# Design review: a minibinder against YgfZ

The binder covered a patch of helices and loops on the tRNA-modifying protein YgfZ from Idiomarinaceae. The patch combined a helix bearing a glycine among larger side chains, a stretch with two phenylalanines, and a loop containing a cysteine. All structures and binding outcomes described here came from computation, not from experiment.

Target sequence: MSGLLANKLTNANPALLIELPGMAVVKASGPDTDTFLQGQLTCDLTHLEQHNWLLGGHCDAKGKLWSIFRAVRSEDSILLLQNRSTAEHSLAQLQKFSVFSKIEITDSTEHFSCFLVAGEQAVAKVSELVGGTPTELHSTFGDTHVLSLSPTLYLCVTPKTNKPNARMLPESYWHAIQIEQGWPNLAAVHQSTFIPQMVNLDSLNGVSFKKGCYIGQETIARTHYKGQNKRRLAHLIGTAESTPAPASELEIKLGENWRRAGAVISAVRYDNDVIAIQAVLPSDLDAQAELRIKGQNDSKFTPCPKSDETESINE

Starting binder, 68 residues: MRFYYRTEKALYRIVVKFFEFPGEPAWHIFVYNLDDDDPDNPELFAPGMGTVEELEEKLREVLEYLRR

Co-folded model of the target and the binder:
């Protein structure tokens, strides 16, 4: 469970709700849905069943990510759950390439309210909200989709008319969870910049290396089989006057000098003014490396130490 | 399979990639506009599955579209 969430969980509040106004829902429907998306996405849709979800990426022809999503089946349709800031371009590209396919791809975000339920009693809280116990990776209750992201974290996608009337934590808590879990949180400014391996999408099982052809596959497969990836997602902790925006440059200290190191994917300021940063950095980054935000010379960051109670996938 | 196709608008490169999905013969047709600012990014995509005759019909449809 996220260290940020641990401070909010008490005996009186054993489960927390987190609003996700930045989550988009893209819906694909039609007889050619699976065949079309199989040629567009990094995940293998032959493994998408009614009771699971798949993590995947949508890439350009050079294998650079436009978006990262979770896919679920909704009756005869597929929903792609993704960051709203990247969904517009991703949707436009899917529509552009759908000319010869019997498929309709639309932004259905306005029809849904998305939120997370987190905590050791998350399943009980979800059950109260939806009127049934989620027992699968993907469970459906009426028109509400419930995805188990972990034993203590559930993503709920519900019709707007069914939005719970409850206090919710701001979406920055979701961003913090993603940083701490090593789940990439791409924004629009990162589109066409990173191959899936640079943001750990391969190690998260978001790329199938055994499926047939899809757009961008050549670069992604070559990197996998030849071991050429020198950059990966990293988790930094530190302090700065201003929380860095996505794509902010980071510098690494080498002796008395500072060198370009990489780019920020996402950052969150905690209540104690510590800042967590998710960034694409050299894969051989020293655990004792000293970094700063370019333009904030007084900022100071280092790789987050591994915790016995919180396992980081950035190591 | 690849070949080139010239229209009044542009020179195109047509690439057909073959595979199975799920367990049936299938193809992806990619169309690249070689006169475009980004010629390595495909302009069109046409998936399908079935017989050689169905592939030929899909290719004809793609080429007719490019001539418009």
């Amino acid at each position: 469970m996220s260290g940020l969430l641990a401070n909010k969980l008490t005996n009186a509040n054993p489960a927390l709700l987190i609003e996700l106004p930045g989550m988009a829902v893209v819906k694909a429907s039609g007889p050619d849905t699976d065949t079309f998306l199989q040629g567009q996405l990094t995940c293998d849709l032959t493994h998408l069943e009614q009771h699971n979800w798949l993590l995947g990426g949508h890439c350009d022809a050079k294998g650079k990510l436009w978006s990262i999503f979770r896919a679920v089946r909704s009756e005869d349709s597929i929903l792609l759950l993704q960051n709203r800031s990247t969904a517009e371009h991703s949707l436009a590209q899917l529509q552009k390439f759908s000319v010869f396919s019997k498929i309709e791809i639309t932004d259905s975000t306005e029809h849904f309210s998305c939120f997370l339920v987190a905590g050791e009693q998350a399943v009980a809280k979800v059950s109260e909200l939806v009127g049934g116990t989620p027992t699968e990776l993907h469970s459906t209750f009426g028109d509400t989709h419930v995805l188990s992201l972990s034993p203590t974290l559930y993503l709920c996608v519900t019709p707007k008319t069914n939005k719970p009337n409850a206090r919710m934590l701001p979406e920055s808590y979701w961003h913090a969870i993603q940083i701490e879990q090593g789940w990439p949180n791409l924004a629009a400014v990162h589109q066409s910049t990173f191959i899936p391996q640079m943001v750990n999408l391969d190690s998260l099982n978001g790329v199938s290396f055994k499926k047939g052809c899809y757009i961008g596959q050549e670069t992604i497969a070559r990197t996998h089989y030849k071991g050429q990836n020198k950059r990966r997602l990293a988790h930094l902790i530190g302090t700065a006057e201003s929380t860095p925006a996505p794509a902010s440059e980071l510098e690494i200290k080498l002796g008395e000098n500072w060198r370009r190191a990489g780019a920020v994917i996402s950052a969150v300021r905690y209540d104690n003014d510590v800042i967590a940063i998710q960034a694409v950095l050299p894969s051989d980054l020293d655990a004792q490396a000293e970094l700063r935000i370019k333009g904030q010379n007084d900022s100071k960051f280092t790789p987050c130490p591994k915790s016995d109670e919180t396992e980081s996938i950035n190591e | 399979m690849r070949f080139y196709y010239r229209t009044e608008k542009a020179l195109y490169r047509i690439v057909v990639k073959f595979f199975e999905f799920p367990g049936e013969p299938a193809w992806h047709i990619f169309v690249y506009n070689l006169d475009d600012d980004d010629p390595d990014n495909p302009e069109l995509f046409a998936p399908g599955m079935g017989t050689v005759e169905e592939l030929e019909e899909k290719l004809r449809e793609v080429l007719e579209y490019l001539r418009r």

In the starting model, binder strands 2 and 3 met the target loop around C213. Strand 4 lay against target F36, G39, Q40 and F97, and joined binder helix 1 in surrounding target F100. Each step below was made from, and compared with, the best design so far, called the reference.

## 1. Positions 40 and 45

The first step combined D to Q at position 40 with F to W at position 45. Binder D40, in a loop, grazed target A61 and K62, while F45, on strand 4, rested against target F36, G39, Q40 and F97.

The pair came out behind the starting design in the prediction and was dropped. The variant could not be placed reliably on the target. Tryptophan may have been too bulky for a site that fitted a phenyl ring, though the loop replacement could also have contributed.

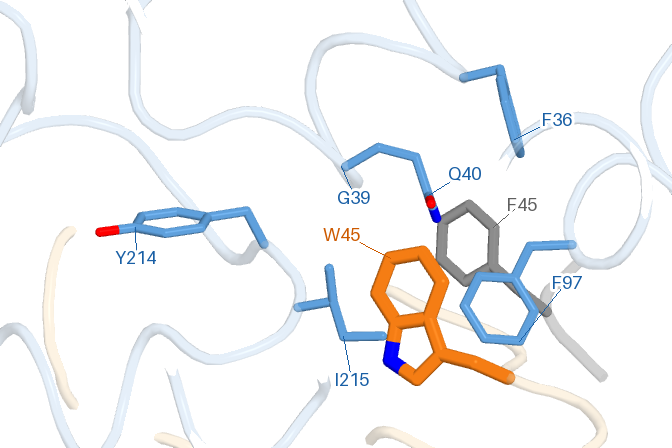
F to W at position 45, with the old side chain gray, the new one orange, and target residues including F36, G39, Q40 and F97 blue. These views use one predicted model apiece and draw its polar contacts as dashes; a bond that most other predictions lack is treated as absent in the text.

## 2. Position 28

On strand 3, the replacement was H to N at position 28. The histidine had touched target G39 and C213 and formed a hydrogen bond to the C213 backbone.

In the prediction this design came out far ahead, and it became the reference. N28 kept the hydrogen bond and the packing at target C213 but no longer touched G39. A compact amide probably supplied the same polar link with less crowding than a ring.

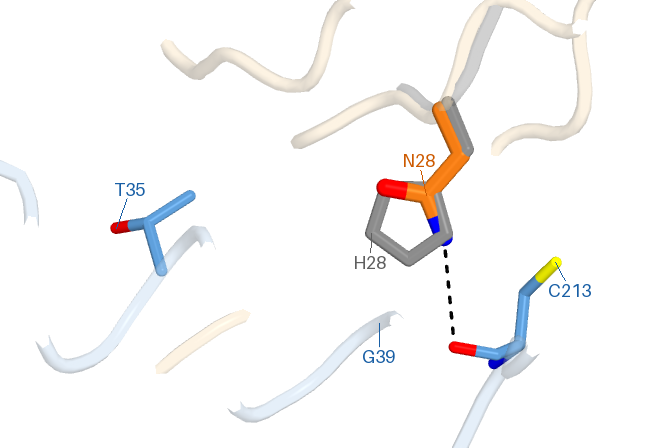
H to N at position 28, beside target T35, G39 and C213.

## 3. Positions 42 and 47

Two prolines changed together: P to F at position 42 and P to T at position 47. From its loop, P42 had contacted target A61, F97 and I215; on strand 4, P47 had met target T35 and F36.

The prediction put the variant far behind the reference. No dependable bound arrangement emerged. Proline restricts the backbone while offering a small nonpolar surface, so both shape and fit may have suffered, but the two effects could not be separated.

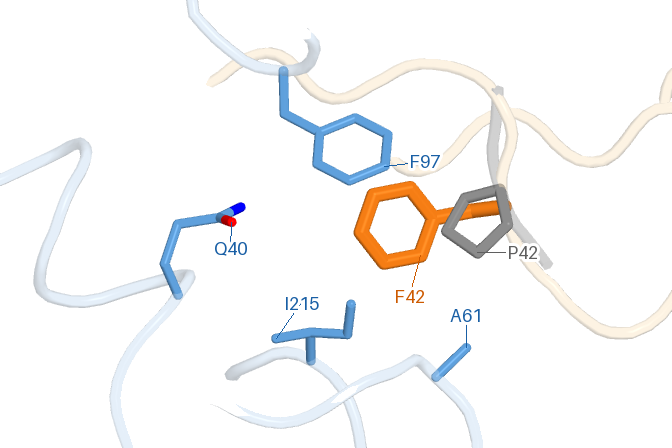
P to F at position 42, with target Q40, A61, F97 and I215.

## 4. Positions 44 and 45

This step altered neighbours on strand 4, L to Y at position 44 and F to I at position 45. L44 had leaned on target F100, and F45 had occupied the site lined by target F36, G39, Q40 and F97.

The result fell far behind in the prediction, leaving the reference unchanged. Its position on the target was uncertain. Isoleucine is hydrophobic but shorter and branched near the backbone, so it may have failed to fill the ring's place; the tyrosine may have added to the cost.

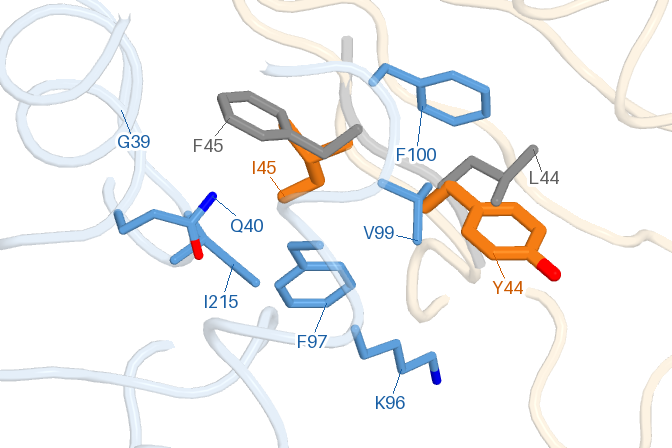
F to I at position 45 and L to Y at position 44, near target G39, Q40, F97 and F100.

## 5. Position 18

A single replacement, F to L at position 18, changed a strand 2 residue that had no lasting contact with the target.

It came out behind in the prediction, and F18 stayed. The leucine made no lasting contact either, so the interface did not explain the loss. The larger ring possibly helped support the binder's own fold.

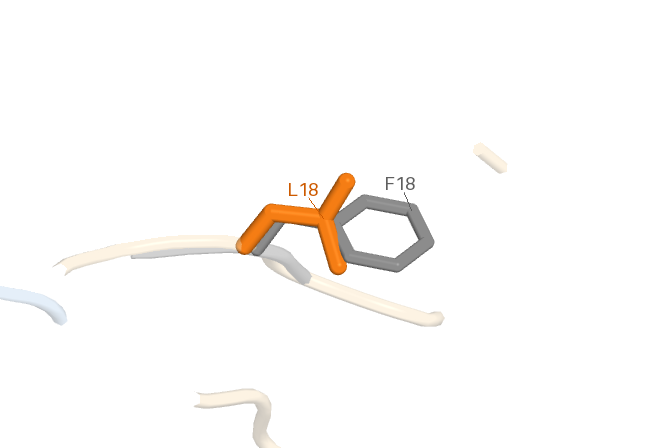
F to L at position 18, with no target residue near enough to be drawn.

## 6. Positions 22 and 65

P to V at position 22 was paired with Y to L at position 65. The loop proline had only brushed target T46, whereas Y65, on helix 1, had lain against target V99 and F100.

Together they landed far behind in the prediction, and neither was kept. The model gave no trustworthy placement. Losing an aromatic face beside target F100 was one plausible cause, and an altered loop shape was another.

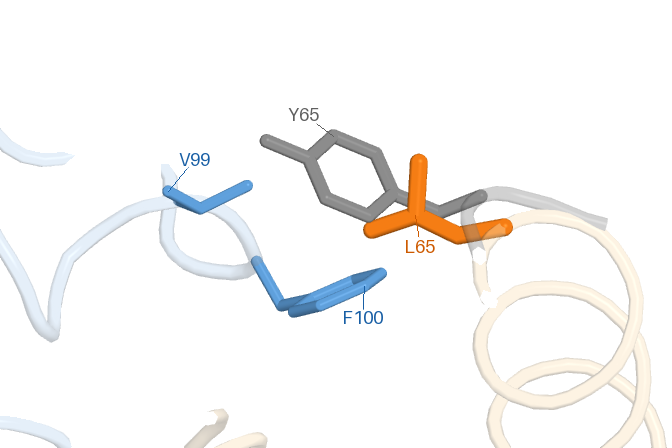
Y to L at position 65, next to target V99 and F100.

## 7. Positions 43 and 45

Strand 4 received E to Y at position 43 and F to V at position 45. E43 had made glancing contact with target K96 and F97, while F45 had sat against target F36, G39, Q40 and F97.

The reference stayed, as this variant came out far behind in the prediction. Its contacts could not be assigned with confidence. Valine was probably too short to span the phenylalanine's site, although the effect of the new tyrosine was not isolated.

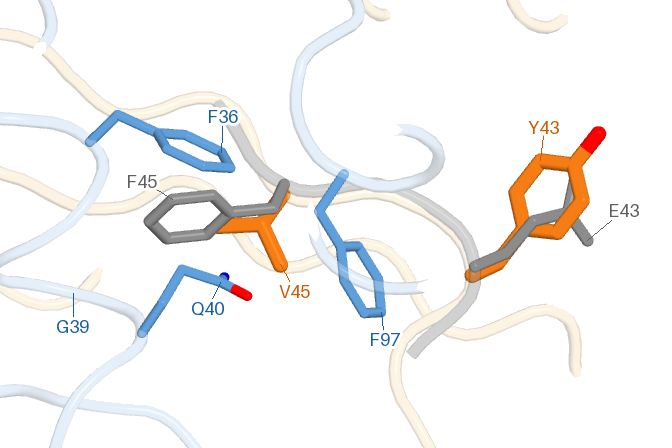
F to V at position 45 and E to Y at position 43, laid onto the earlier design's pose beside target F36, G39, Q40 and F97.

## 8. Positions 38 and 44

Here D to N at position 38 accompanied L to Y at position 44. Binder D38, in a loop, had just reached target K62, and L44 had rested on target F100.

The design came out behind in the prediction and was set aside. N38 had no stable contact, while Y44 touched target F97, V99 and F100. The binder also shifted: its F19 gained target Q217 and E218, its F21 traded target D34 and T35 for A221, and its K17 left target C213. The larger tyrosine may have won local contacts by displacing the rest of the sheet. Since Y44 was also present in step 4, the heavier loss there plausibly involved position 45.

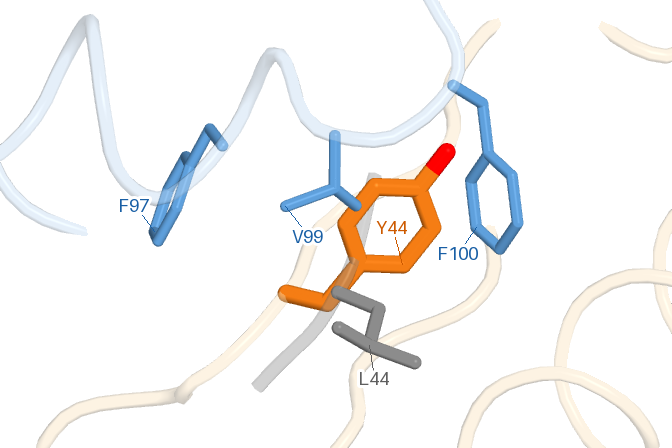
L to Y at position 44, with target F97, V99 and F100.

## 9. Positions 44 and 46

The replacements were L to S at position 44 and A to M at position 46. Both original strand 4 residues had been in contact with target F100.

This combination finished far behind in the prediction and was not carried forward. No reliable complex was obtained. Serine would remove nonpolar surface from beside the target ring, and methionine might crowd a space that suited alanine; either could have been responsible.

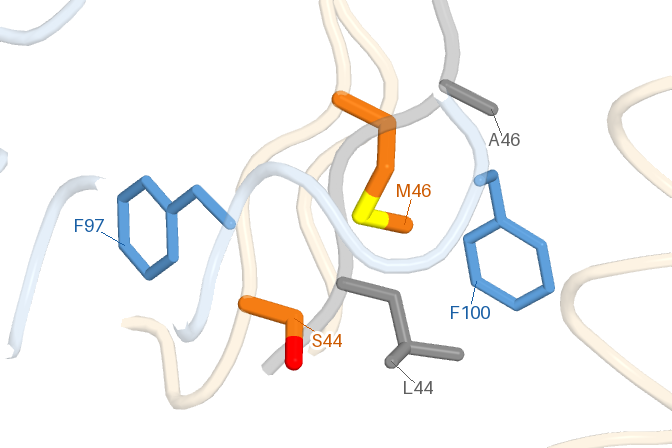
L to S at position 44 and A to M at position 46, near target F97 and F100.

## 10. Positions 58 and 61

On helix 1, K to N at position 58 came with E to F at position 61. K58 had hydrogen-bonded to the backbone of target F100, and E61 had packed against the same residue.

The prediction placed the pair far behind, so the reference held. The binding arrangement was left unresolved. Asparagine may have been too short to make lysine's hydrogen bond, and there may have been no room for another ring.

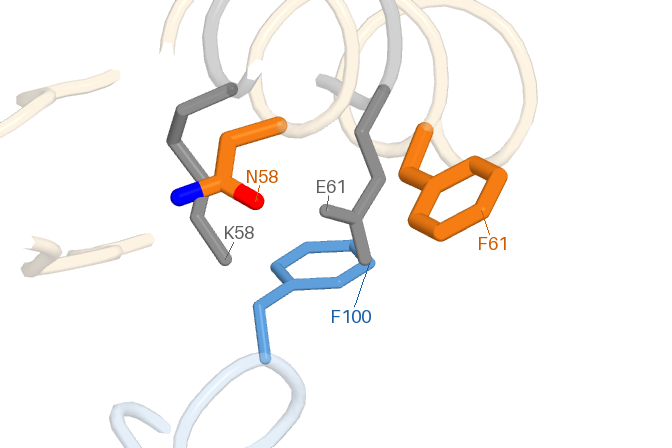
E to F at position 61 and K to N at position 58, beside target F100.

## 11. Position 19

This step made one change on strand 2, F to S at position 19. The phenylalanine had covered target G212 and C213.

Serine came out behind in the prediction and was not retained. It only skimmed target C213 and Q217, and the binder moved. Binder F21 left target D34 and T35 for E218 and A221, binder P22 reached target Y225, and binder K17 lost target C213. A broad ring can lie close against a glycine-containing loop, and this one probably helped hold the sheet in place.

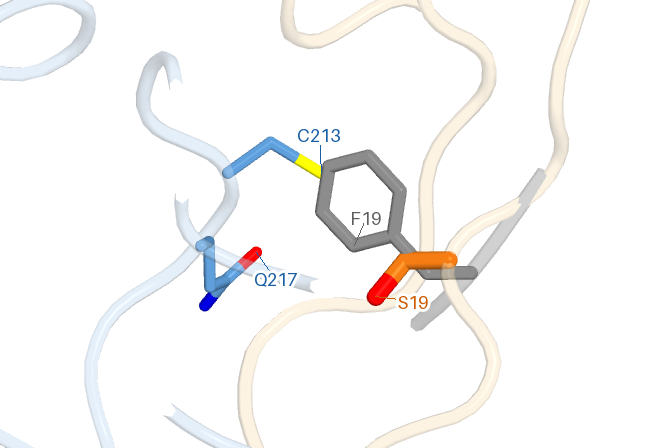
F to S at position 19, with the old binder laid onto the new pose near target C213 and Q217.

## 12. Position 30

The next replacement was F to M at position 30, on strand 3. In the reference, F30 touched target C213.

The variant ended up behind in the prediction, and F30 remained. Methionine made no persistent target contact. Elsewhere, binder P22 settled against target T46 and binder P47 lost target T35. A flexible chain seemed a poorer partner for the cysteine loop than a rigid ring.

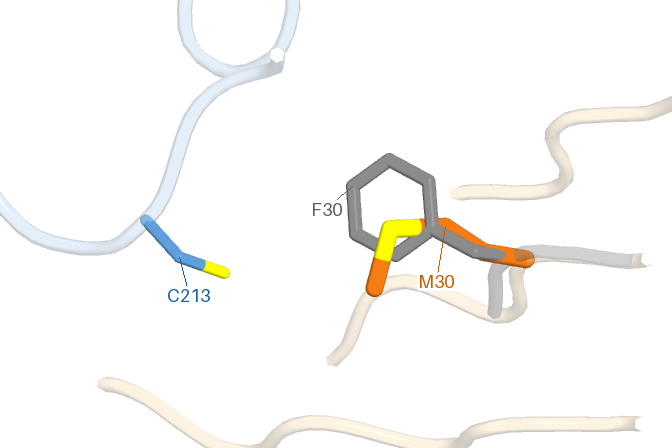
F to M at position 30, with target C213.

## 13. Positions 49 and 51

M to R at position 49 was combined with T to S at position 51. M49, on strand 4, had rested against target T35; the loop residue T51 had no regular target contact.

The pair came out far ahead in the prediction, and both joined N28 in the new reference. R49 formed a hydrogen bond to target T35, while S51 still had no steady partner. Giving the threonine a polar partner was the likelier source of the gain, but neither replacement was tested alone.

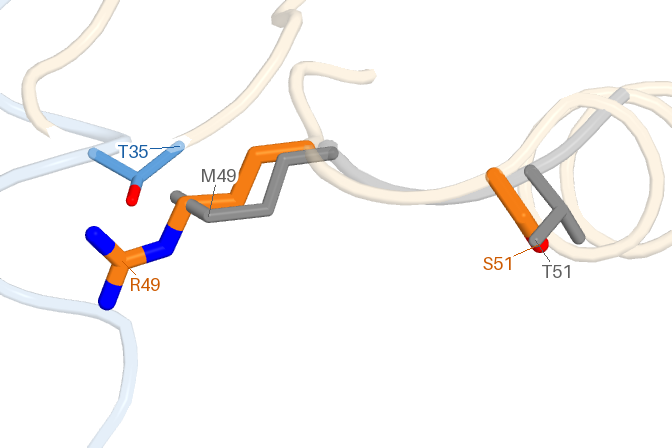
M to R at position 49 and T to S at position 51, with target T35.

## 14. Positions 45 and 62

This step joined F to W at position 45 with V to I at position 62. F45 had contacted target F36, G39, Q40 and F97, and V62, on helix 1, had met target F100.

In the prediction the variant dropped far behind, and it was discarded. As in step 1, a design carrying W45 had no convincing placement, which again suggested a size limit. The extra carbon of isoleucine may also have crowded target F100.

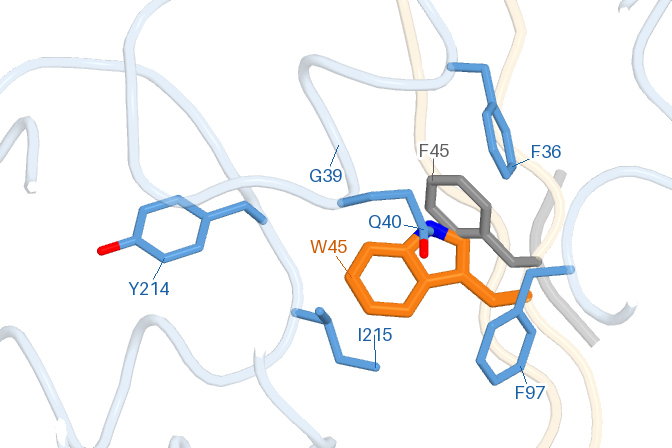
F to W at position 45, among target F36, G39, Q40, F97, Y214 and I215.

## 15. Positions 16 and 22

V to I at position 16 was made alongside P to G at position 22. V16, on strand 2, had no sustained target contact, and P22 had lightly touched target T46.

The design came out ahead in the prediction and became the reference. I16 likewise lacked a sustained contact and G22 still only brushed target T46, so the contacts did not explain the gain. Better packing within the binder or a more relaxed turn might have contributed.

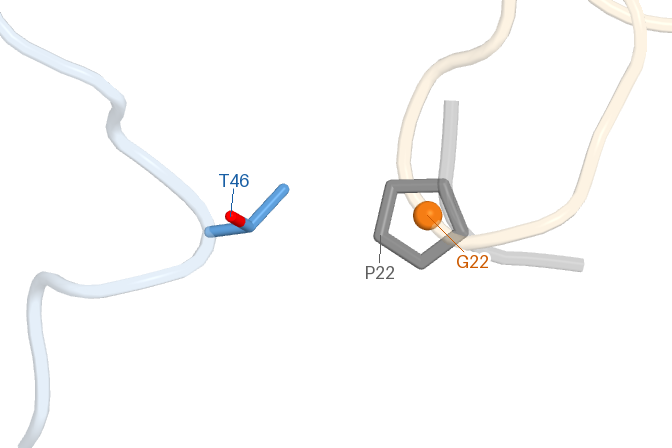
P to G at position 22, beside target T46.

## The resulting design

The best design was the one from step 15, far ahead of the start in the prediction. It carried V to I at position 16, P to G at position 22, H to N at position 28, M to R at position 49 and T to S at position 51. Its interface was modelled with confidence and included a salt bridge from binder K17 to target E218.

Final sequence: MRFYYRTEKALYRIVIKFFEFGGEPAWNIFVYNLDDDDPDNPELFAPGRGSVEELEEKLREVLEYLRR

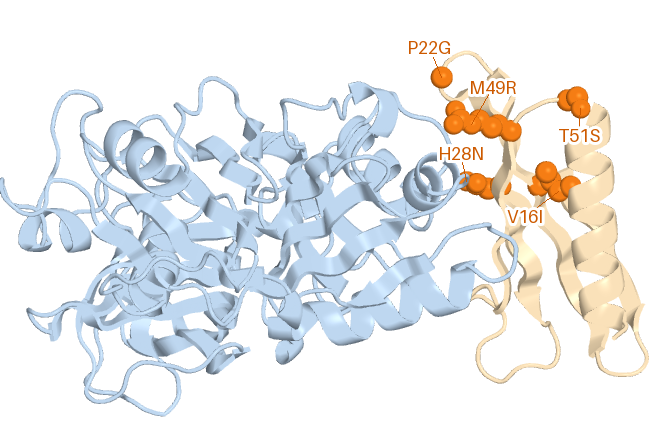
The whole final complex, with the target pale blue, the binder pale orange, and side chains that differ from the start as orange spheres.

## What the target wanted from a binder

The predictions favored phenylalanine at binder position 45, facing target F36, G39, Q40 and F97. Every variant with W, I or V there fell behind, though each carried a second replacement. Around target F100, they favored keeping binder L44, A46, E61, V62 and Y65 for packing and K58 for its backbone hydrogen bond, again on evidence from paired changes.

At the target's C213 loop, single replacements pointed to aromatic rings at binder positions 19 and 30 and a small hydrogen-bonding amide at 28. Near target T35, the favored design had arginine at 49, introduced together with S51.

The predictions argued against removing binder P42 and P47 together, shrinking binder F18 despite its lack of steady target contact, and accepting new contacts that came with binder F21 sliding off target D34 and T35.